# Nanobody variants against prefoldin subunit 2

Target, prefoldin subunit 2: MAAKGKGKTQEQIVAGFQELRQQQRAVAGKISELNGDLKEHEIVIDTLKETESSRKCFRMVGGVLVEHTVEGVLPALINHKEQDKVYIKHIHNIGKGLLF

Starting nanobody, numbered sequentially: QVQLQESGGGLVQAGGSLRLSCAASGRTDDRYPMGWFRQAPGKEREFVATITGSGDWIYYTDSVKGRFTISRDNAKNTVYLQMNSLKPDDTAVYYCAALGPRGRSLRSDSDFEYWGQGTQVTVSS

Structure prediction before any mutation:
Amino acid sequence: MAAKGKGKTQEQIVAGFQELRQQQRAVAGKISELNGDLKEHEIVIDTLKETESSRKCFRMVGGVLVEHTVEGVLPALINHKEQDKVYIKHIHNIGKGLLF
Amino acid sequence: QVQLQESGGGLVQAGGSLRLSCAASGRTDDRYPMGWFRQAPGKEREFVATITGSGDWIYYTDSVKGRFTISRDNAKNTVYLQMNSLKPDDTAVYYCAALGPRGRSLRSDSDFEYWGQGTQVTVSS
Repeated sequence: MAAKGKGKTQEQIVAGFQELRQQQRAVAGKISELNGDLKEHEIVIDTLKETESSRKCFRMVGGVLVEHTVEGVLPALINHKEQDKVYIKHIHNIGKGLLF
Repeated sequence: QVQLQESGGGLVQAGGSLRLSCAASGRTDDRYPMGWFRQAPGKEREFVATITGSGDWIYYTDSVKGRFTISRDNAKNTVYLQMNSLKPDDTAVYYCAALGPRGRSLRSDSDFEYWGQGTQVTVSS
């Protein structure tokens, strides 16, 4: 519960609660998005680790299909996966703050 | 539970085109990777093409690269396979498949949990 002054009207209190709930929904939505992205990168990484390093895969970038080799793209994918993990932990901490 | 329904198979002359569709229903919240496998008479089922849930990553088997295009429309929960320059060797039952929560490889049929009933594609010479 936010420590706001006692001079607030009932309408102001309800508006404050509605704003907090909207922020909580936004945080939950972002966590869900990042978890989906993380899971997708894990599947792609696992597929590529079992594929010969010189074989090709395709990435859709801005409506253009771009060809990559396993060895050429795998390090960047692993780094992106680690960045997703860091962002999810950070956003969880923000969400904890909204519950107070 | 995900349910898959294929459509668009049929008989076509060599050099022709067909477009297969696979509509997903049920629990689609996770937007599973999906794709197409095919089985010709007397042969083992083989990977054709797969696409990740976002649509950002695509894999083709070598024999269809440049001729087939996989795509998805997540608003419709549908995956498509555009098949151009068809050859008699492409004759097979084409199955739509989805990976599921425990799958780890986009190229191995044993990792795909959900399967359609299959649609026949026949390419005459």

All structures and binding outcomes described here were predicted by computation, and none came from an experiment.

## CDR2 and CDR3 along the acidic helix

The first variant carried p.Arg104Phe in CDR3, where arginine formed a salt bridge with target Asp46. It was disfavored by the calculation. The phenylalanine lay against Asp46 and its backbone hydrogen-bonded to target Thr47, but a neutral ring probably compensated poorly for the lost charge pair.

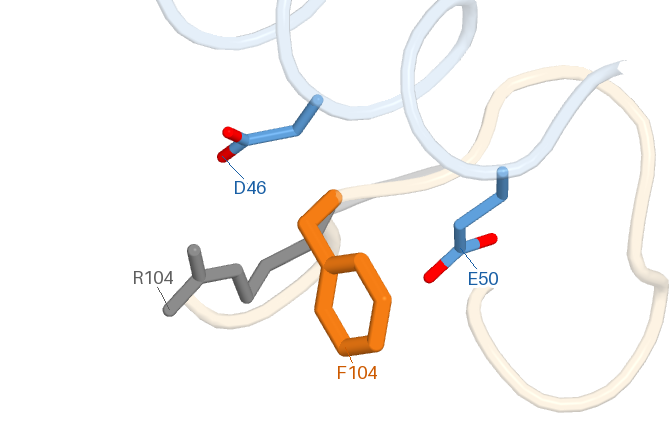
The binder's p.Arg104Phe near target Asp46 and Glu50, with the old side chain gray, the new one orange and target residues blue. Here and below, any dashes link polar atoms that lie close in one sampled model; the description keeps to bonds found in a majority of the models.

In CDR2, p.Thr52Asp replaced a threonine that rested against target Glu40 and hydrogen-bonded to it. The predicted loss was large, and the binder could not be placed reliably. Exchanging a hydroxyl donor for a carboxylate probably set two negative charges against each other.

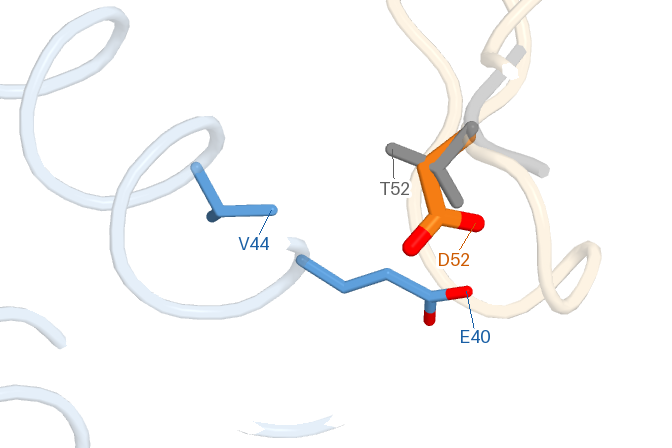
Binder mutation p.Thr52Asp beside target Glu40 and Val44.

Nearby, p.Asp56Ile removed an acid that sat close to target Glu40 and paired through its backbone with target Met60. The variant scored level with the starting design, which was kept. The backbone bond survived and binder Arg107 gained a hydrogen bond to target Thr51. Removing the like charge in this way brought no evident benefit.

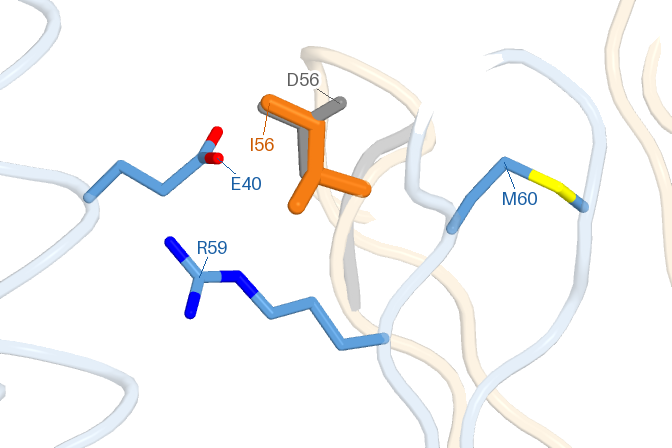
Binder mutation p.Asp56Ile with target Glu40, Arg59 and Met60.

The CDR3 mutation p.Ser105Asn changed a serine that only grazed target Thr47 and Glu50. It was computed to be favorable, and the variant became the working design. Asparagine's own contacts remained faint, while binder Arg104 settled against target Asp46 and Arg107 bonded to target Thr51. That bond had also appeared without benefit in the previous variant, so the contacts did not clearly explain the gain.

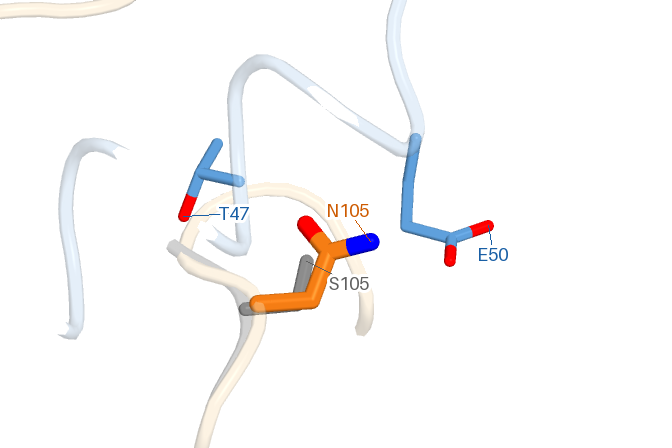
Binder mutation p.Ser105Asn near target Thr47 and Glu50.

## The target strand and the helix face

The next variant combined p.Ile58Leu, p.Ser108Lys and p.Phe112Tyr. Binder Ile58 shared a backbone hydrogen bond with target Phe58, while the other two residues, both in CDR3, had no lasting contact. The calculation showed no appreciable change, and the mutations were set aside. Leucine kept the backbone bond and touched target Leu65, lysine brushed target Glu50, and tyrosine stayed clear of the target.

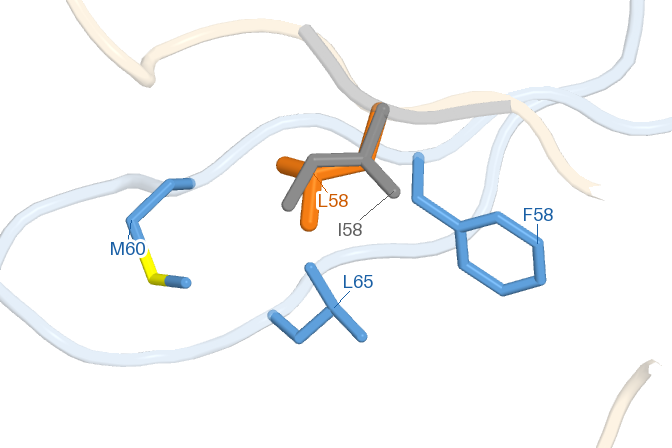
Binder mutation p.Ile58Leu with target Phe58, Met60 and Leu65.

Three hydrophobic residues changed with p.Trp57Tyr, p.Leu99Ile and p.Leu106Met. The CDR2 tryptophan had covered target Val44, Cys57, Arg59 and Leu77. Both CDR3 leucines had leaned on target Ile43, and Leu106 also made a backbone bond to target Thr47. The variant scored below the working design. Tyrosine hydrogen-bonded to target His41 but left Cys57, isoleucine hardly reached Ile43, and methionine kept leucine's contacts. Poorer nonpolar coverage was a plausible cause, though no single mutation could be blamed.

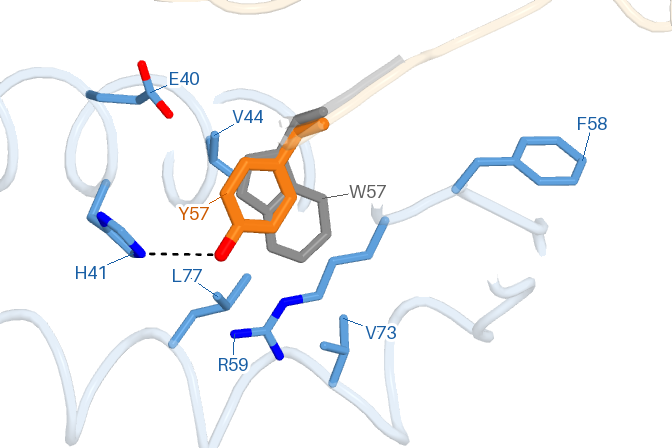
Binder mutation p.Trp57Tyr among target His41, Val44, Arg59 and Leu77.

Another variant joined p.Gly55Pro and p.Asp56Gln with p.Leu106Met. Binder Gly55 had skimmed target Met60, Asp56 had bonded to that residue's backbone, and Leu106 had engaged target Ile43 and Thr47. This combination was expected to be a much weaker binder. Glutamine kept the backbone bond and methionine spread across target Ile43, Val44 and Thr47, but binder Ser54 lost a hydrogen bond to target Glu40. Proline, now just reaching target Asp37 and Glu40, may have distorted the CDR2 turn.

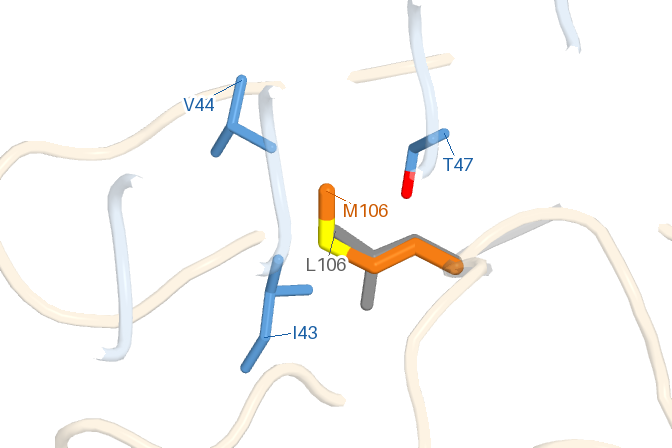
Binder mutation p.Leu106Met against target Ile43, Val44 and Thr47.

## The CDR2 turn and the CDR3 loop

The mutation p.Gly53Ala added a methyl group where glycine lightly touched target Glu40. Predicted binding was essentially unchanged, and glycine was retained. Alanine made equally little contact, and the bond from binder Arg107 to target Thr51 disappeared without apparent cost.

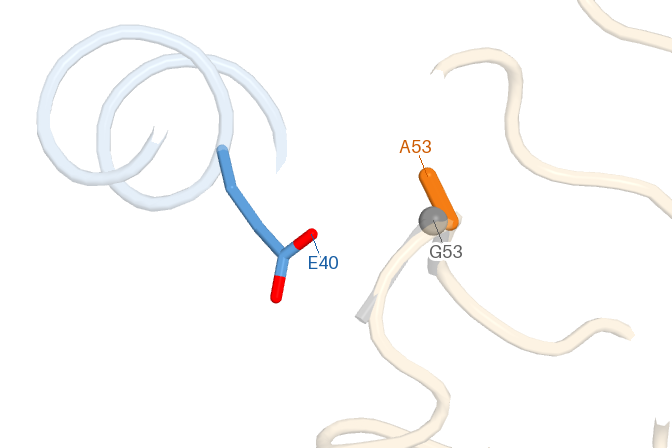
Binder mutation p.Gly53Ala next to target Glu40.

Next came p.Ser54Tyr, p.Leu106Phe and p.Arg107Glu. Binder Ser54 had hydrogen-bonded to target Glu40 through both backbone and side chain, and Leu106 had met target Ile43 and Thr47. Arg107 had contacted target Thr47 and Thr51, close to the like charge of target Arg55. The calculation strongly disfavored the set and found no dependable binding arrangement. Losing the serine hydroxyl or crowding the helix with rings may have outweighed any attraction between glutamate and Arg55.

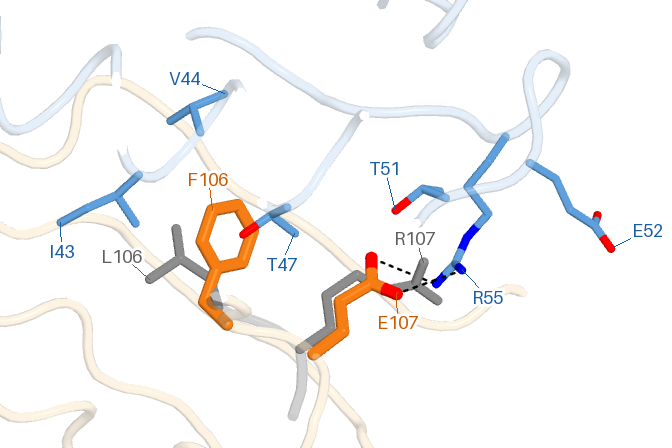
Binder mutations p.Leu106Phe and p.Arg107Glu near target Ile43, Thr47, Thr51 and Arg55.

Nonpolar side chains arrived with p.Gly55Phe, p.Asp56Ile and p.Asn105Leu. The first two positions had adjoined target Met60, and the asparagine had lightly met target Thr47 and Glu50. The variant scored about the same as the working design and was not adopted. Phenylalanine covered target Glu40, His41 and Val44, isoleucine pressed against Met60, and leucine reached target Asp46, Thr47 and Glu50. However, the binder shifted and its Trp57 left target Arg59 and Leu77, so new packing apparently just replaced old.

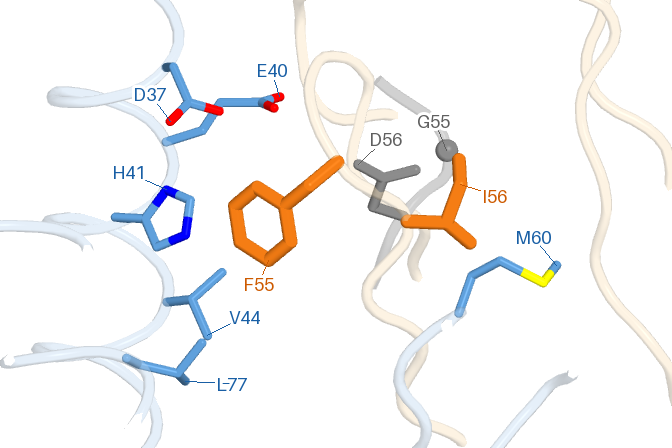
Binder mutations p.Asp56Ile and p.Gly55Phe with target Glu40, His41, Val44 and Met60.

## Target Arg55 and the neighboring surface

The following variant brought together p.Ile58Leu, p.Tyr59Asp and p.Arg107Leu. Binder Ile58 had paired with the backbone of target Phe58, Tyr59 had lain across target Thr47, Leu48 and Cys57, and Arg107 had sat by target Thr47, Thr51 and Arg55. The result was a predicted gain, and all three mutations entered the working design.

Asp59 formed a salt bridge with Arg55, while binder Asp62 lost its own. Leu107 kept the Thr47 contact without a positive charge, and Leu58 preserved the backbone pairing. Binder Trp57 now reached Leu48, and the backbone of framework Tyr60 bonded to Arg55. Better charge matching around Arg55 was a likely explanation, although the mutations were not separated.

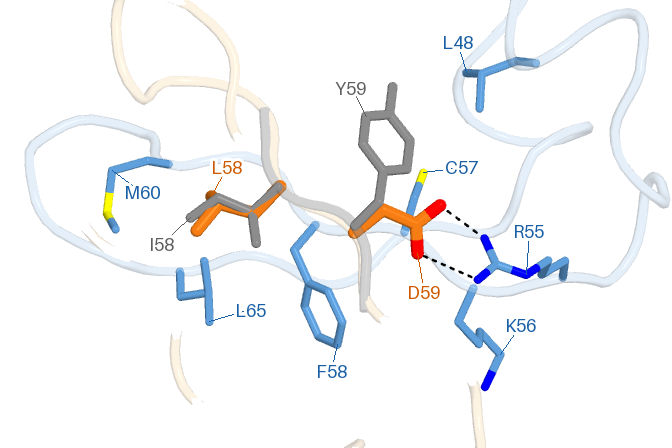
Binder mutations p.Ile58Leu and p.Tyr59Asp with target Leu48, Arg55, Cys57 and Phe58.

The mutations p.Gly53Leu, p.Asp59Thr and p.Arg104Gly were then applied together. In the working design, the backbones of Gly53 and Arg104 bonded to target Glu40 and Thr47 respectively, and Asp59 paired with target Arg55. The variant was computed to be unfavorable. Leucine kept the Glu40 bond, but threonine and glycine made only glancing contacts, and binder Trp57 left target Leu48 and Cys57. The missing salt bridge and a more flexible CDR3 may both have contributed.

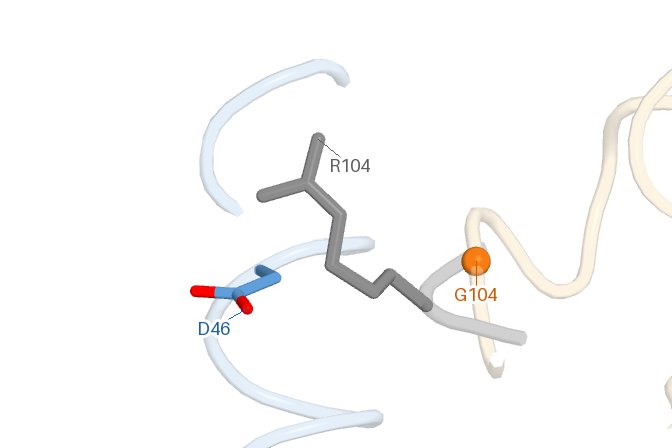
Binder mutation p.Arg104Gly near target Asp46.

With p.Gly53Ser, p.Ser54Phe and p.Asp59Phe, two residues bonded to target Glu40 changed along with the partner of target Arg55. A weaker binder was predicted. Ser53 scarcely met Glu40, while Phe54 lay against target Gly36 and Glu40 and kept only its backbone bond. Phe59 occupied the former tyrosine site on target Thr47, Leu48 and Cys57. The added ring contacts seemed not to repay the lost polar ones.

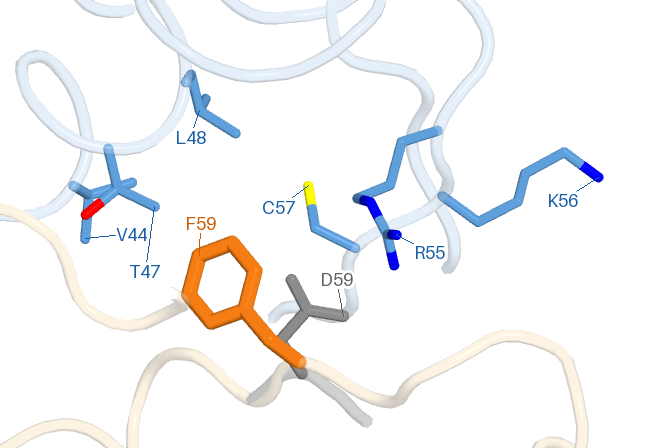
Binder mutation p.Asp59Phe among target Thr47, Leu48, Arg55 and Cys57.

A further variant carried p.Gly53Tyr, p.Leu106Glu and p.Leu107Asn. The glycine backbone had bonded to target Glu40, Leu106 had covered target Ile43 and Val44, and both leucines had met target Thr47. It scored far below the working design, with no trustworthy model of the complex. Burying glutamate against a nonpolar patch on an acidic helix was probably costly, though the other mutations may have shared responsibility.

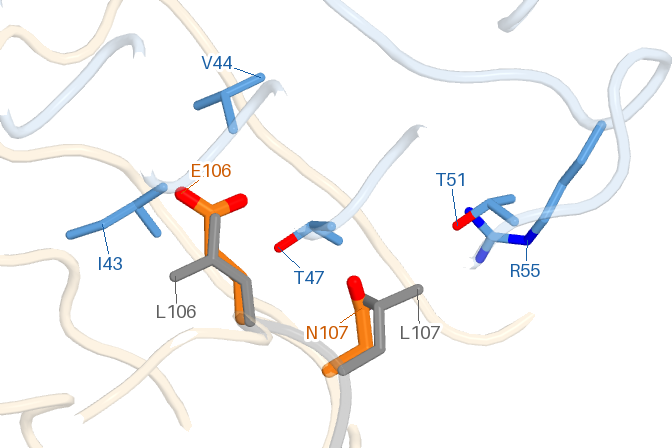
Binder mutations p.Leu106Glu and p.Leu107Asn near target Ile43, Val44 and Thr47.

The set p.Trp57Ile, p.Asp59Gln and p.Arg104Ile replaced the ring over target Val44, Leu48 and Cys57, the acid paired with target Arg55, and a residue whose backbone bonded to target Thr47. A large loss was predicted, and the binder's position was again uncertain. Isoleucine was probably too small to fill the tryptophan's space, and glutamine could not form a salt bridge.

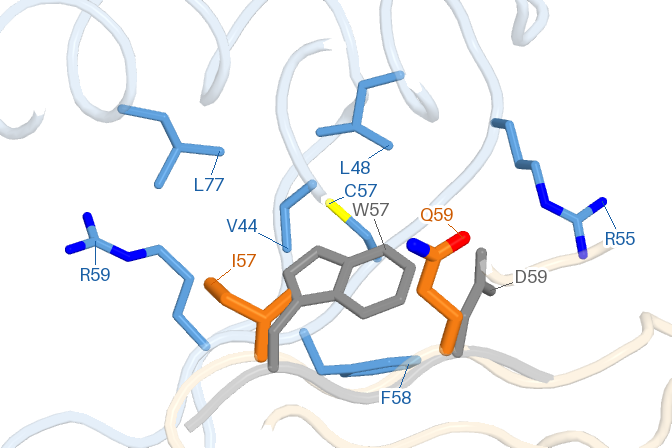
Binder mutations p.Trp57Ile and p.Asp59Gln with target Val44, Leu48, Arg55 and Cys57.

## The strand edge, Glu40 and Ile43

The mutations p.Asp56Ile, p.Leu58Phe and p.Gly103Met altered the residues paired with the backbones of target Met60 and Phe58, plus a CDR3 glycine that grazed target Ile43. The combination was computed to be highly unfavorable. Isoleucine kept its backbone bond and methionine added little contact. The new phenylalanine spread over target Phe58, Arg59, Met60 and Leu65 but lost the backbone pairing. Because p.Asp56Ile alone had been neutral earlier, suspicion fell on that disrupted pairing or on the loss of glycine's flexibility.

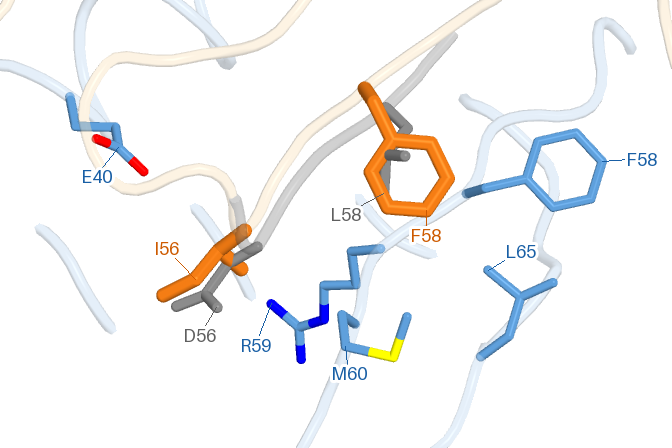
Binder mutations p.Leu58Phe and p.Asp56Ile along target Phe58, Arg59, Met60 and Leu65.

The single mutation p.Thr52Asn replaced the threonine nestled against target Glu40. The calculation disfavored it heavily. Asparagine only brushed Glu40 and target Val44, binder Ser54 lost a bond to Glu40, and binder Trp57 and Leu106 lost target Cys57 and Val44 respectively. Since a neutral amide fared badly as well as an acid, threonine's shape and hydroxyl probably mattered beyond charge alone.

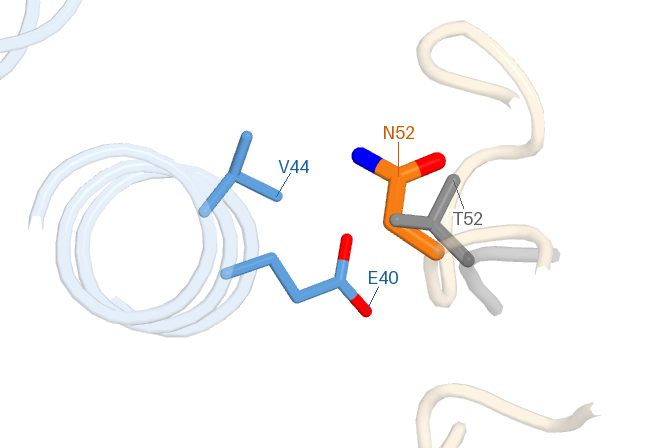
Binder mutation p.Thr52Asn beside target Glu40 and Val44.

Another combination comprised p.Asp56Ala, p.Leu99Phe and p.Ser108Lys. Binder Asp56 had paired with target Met60 near the like charge of target Glu40, Leu99 had touched target Ile43, and Ser108 had lacked a steady partner. This variant scored above the working design and replaced it. Alanine kept the backbone bond without the charge, phenylalanine rested on Ile43, and lysine just reached target Glu50. Binder Leu58 also gained packing against target Phe58. Reduced repulsion and fuller coverage of Ile43 may have helped, but neither was isolated.

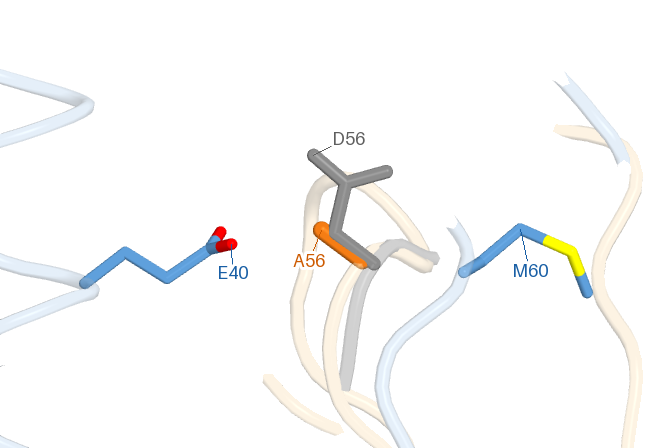
Binder mutation p.Asp56Ala with target Glu40 and Met60.

The mutations p.Asp59Tyr and p.Phe99Leu restored two starting residues, accompanied by p.Asp109Glu. Binder Asp59 had paired with target Arg55, Phe99 had contacted target Ile43, and Asp109 had made no persistent contact. The variant was expected to bind far more weakly and was dropped. Tyrosine returned to target Thr47, Leu48 and Cys57 at the expense of the salt bridge, and binder Lys65 lost a bond to the backbone of target Lys56. Leucine still touched Ile43, and glutamate found no partner. Every variant that replaced Asp59 had scored lower, suggesting that its charge mattered, though it was never changed alone.

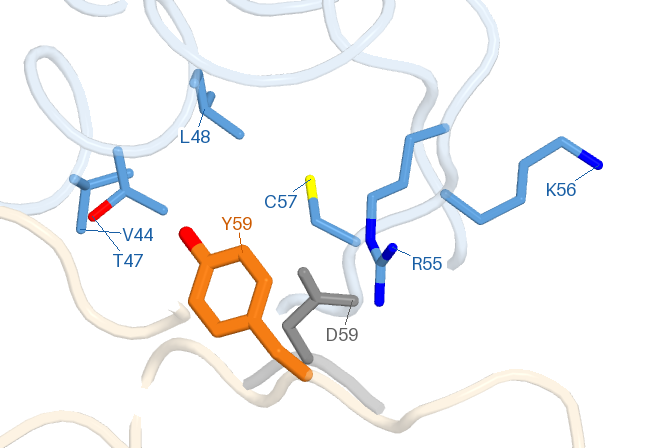
Binder mutation p.Asp59Tyr among target Thr47, Leu48, Arg55 and Cys57.

## The interface as a whole

The best design carried p.Asp56Ala, p.Ile58Leu, p.Tyr59Asp, p.Leu99Phe, p.Ser105Asn, p.Arg107Leu and p.Ser108Lys. It was expected to be a much stronger binder than the starting nanobody, and its interface was modelled with confidence.

Final sequence: QVQLQESGGGLVQAGGSLRLSCAASGRTDDRYPMGWFRQAPGKEREFVATITGSGAWLDYTDSVKGRFTISRDNAKNTVYLQMNSLKPDDTAVYYCAAFGPRGRNLLKDSDFEYWGQGTQVTVSS

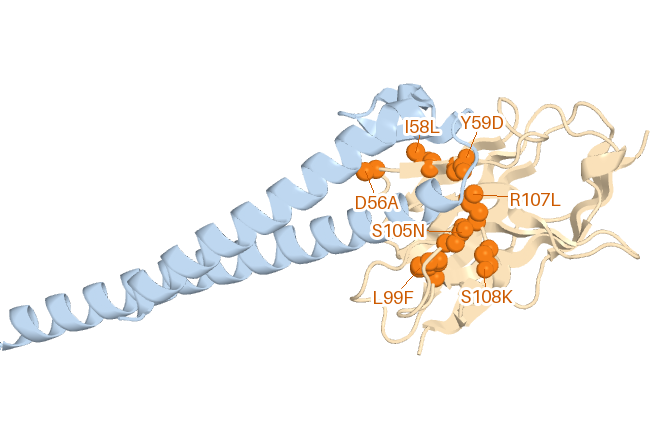
The final complex, with the target pale blue, the binder pale orange and side chains that differ from the start as orange spheres.

The predictions favored small hydroxyl side chains, binder Thr52 and Ser54, at target Glu40. Beside them, binder Ala56 and Leu58 paired through their backbones with the target strand at Met60 and Phe58. The nonpolar surface suited a broad ring, Trp57, over target Val44, Leu48 and Cys57, with binder Phe99, Leu106 and Leu107 covering target Ile43, Val44 and Thr47. Complementary polar groups bordered this core: binder Asp59 and Asp62 at target Arg55, Arg104 at target Asp46, and Asn105 at target Glu50.

The clearest changes to avoid, each disfavored on its own, were aspartate or asparagine at binder position 52 and phenylalanine at 104. Evidence from combined mutations also argued against shrinking Trp57, removing the acid at 59, or placing rings at 54 or 58, proline at 55 or an acid at 106. Extra hydrophobic bulk earned no predicted gain when it displaced existing hydrogen bonds, charge pairs or packing.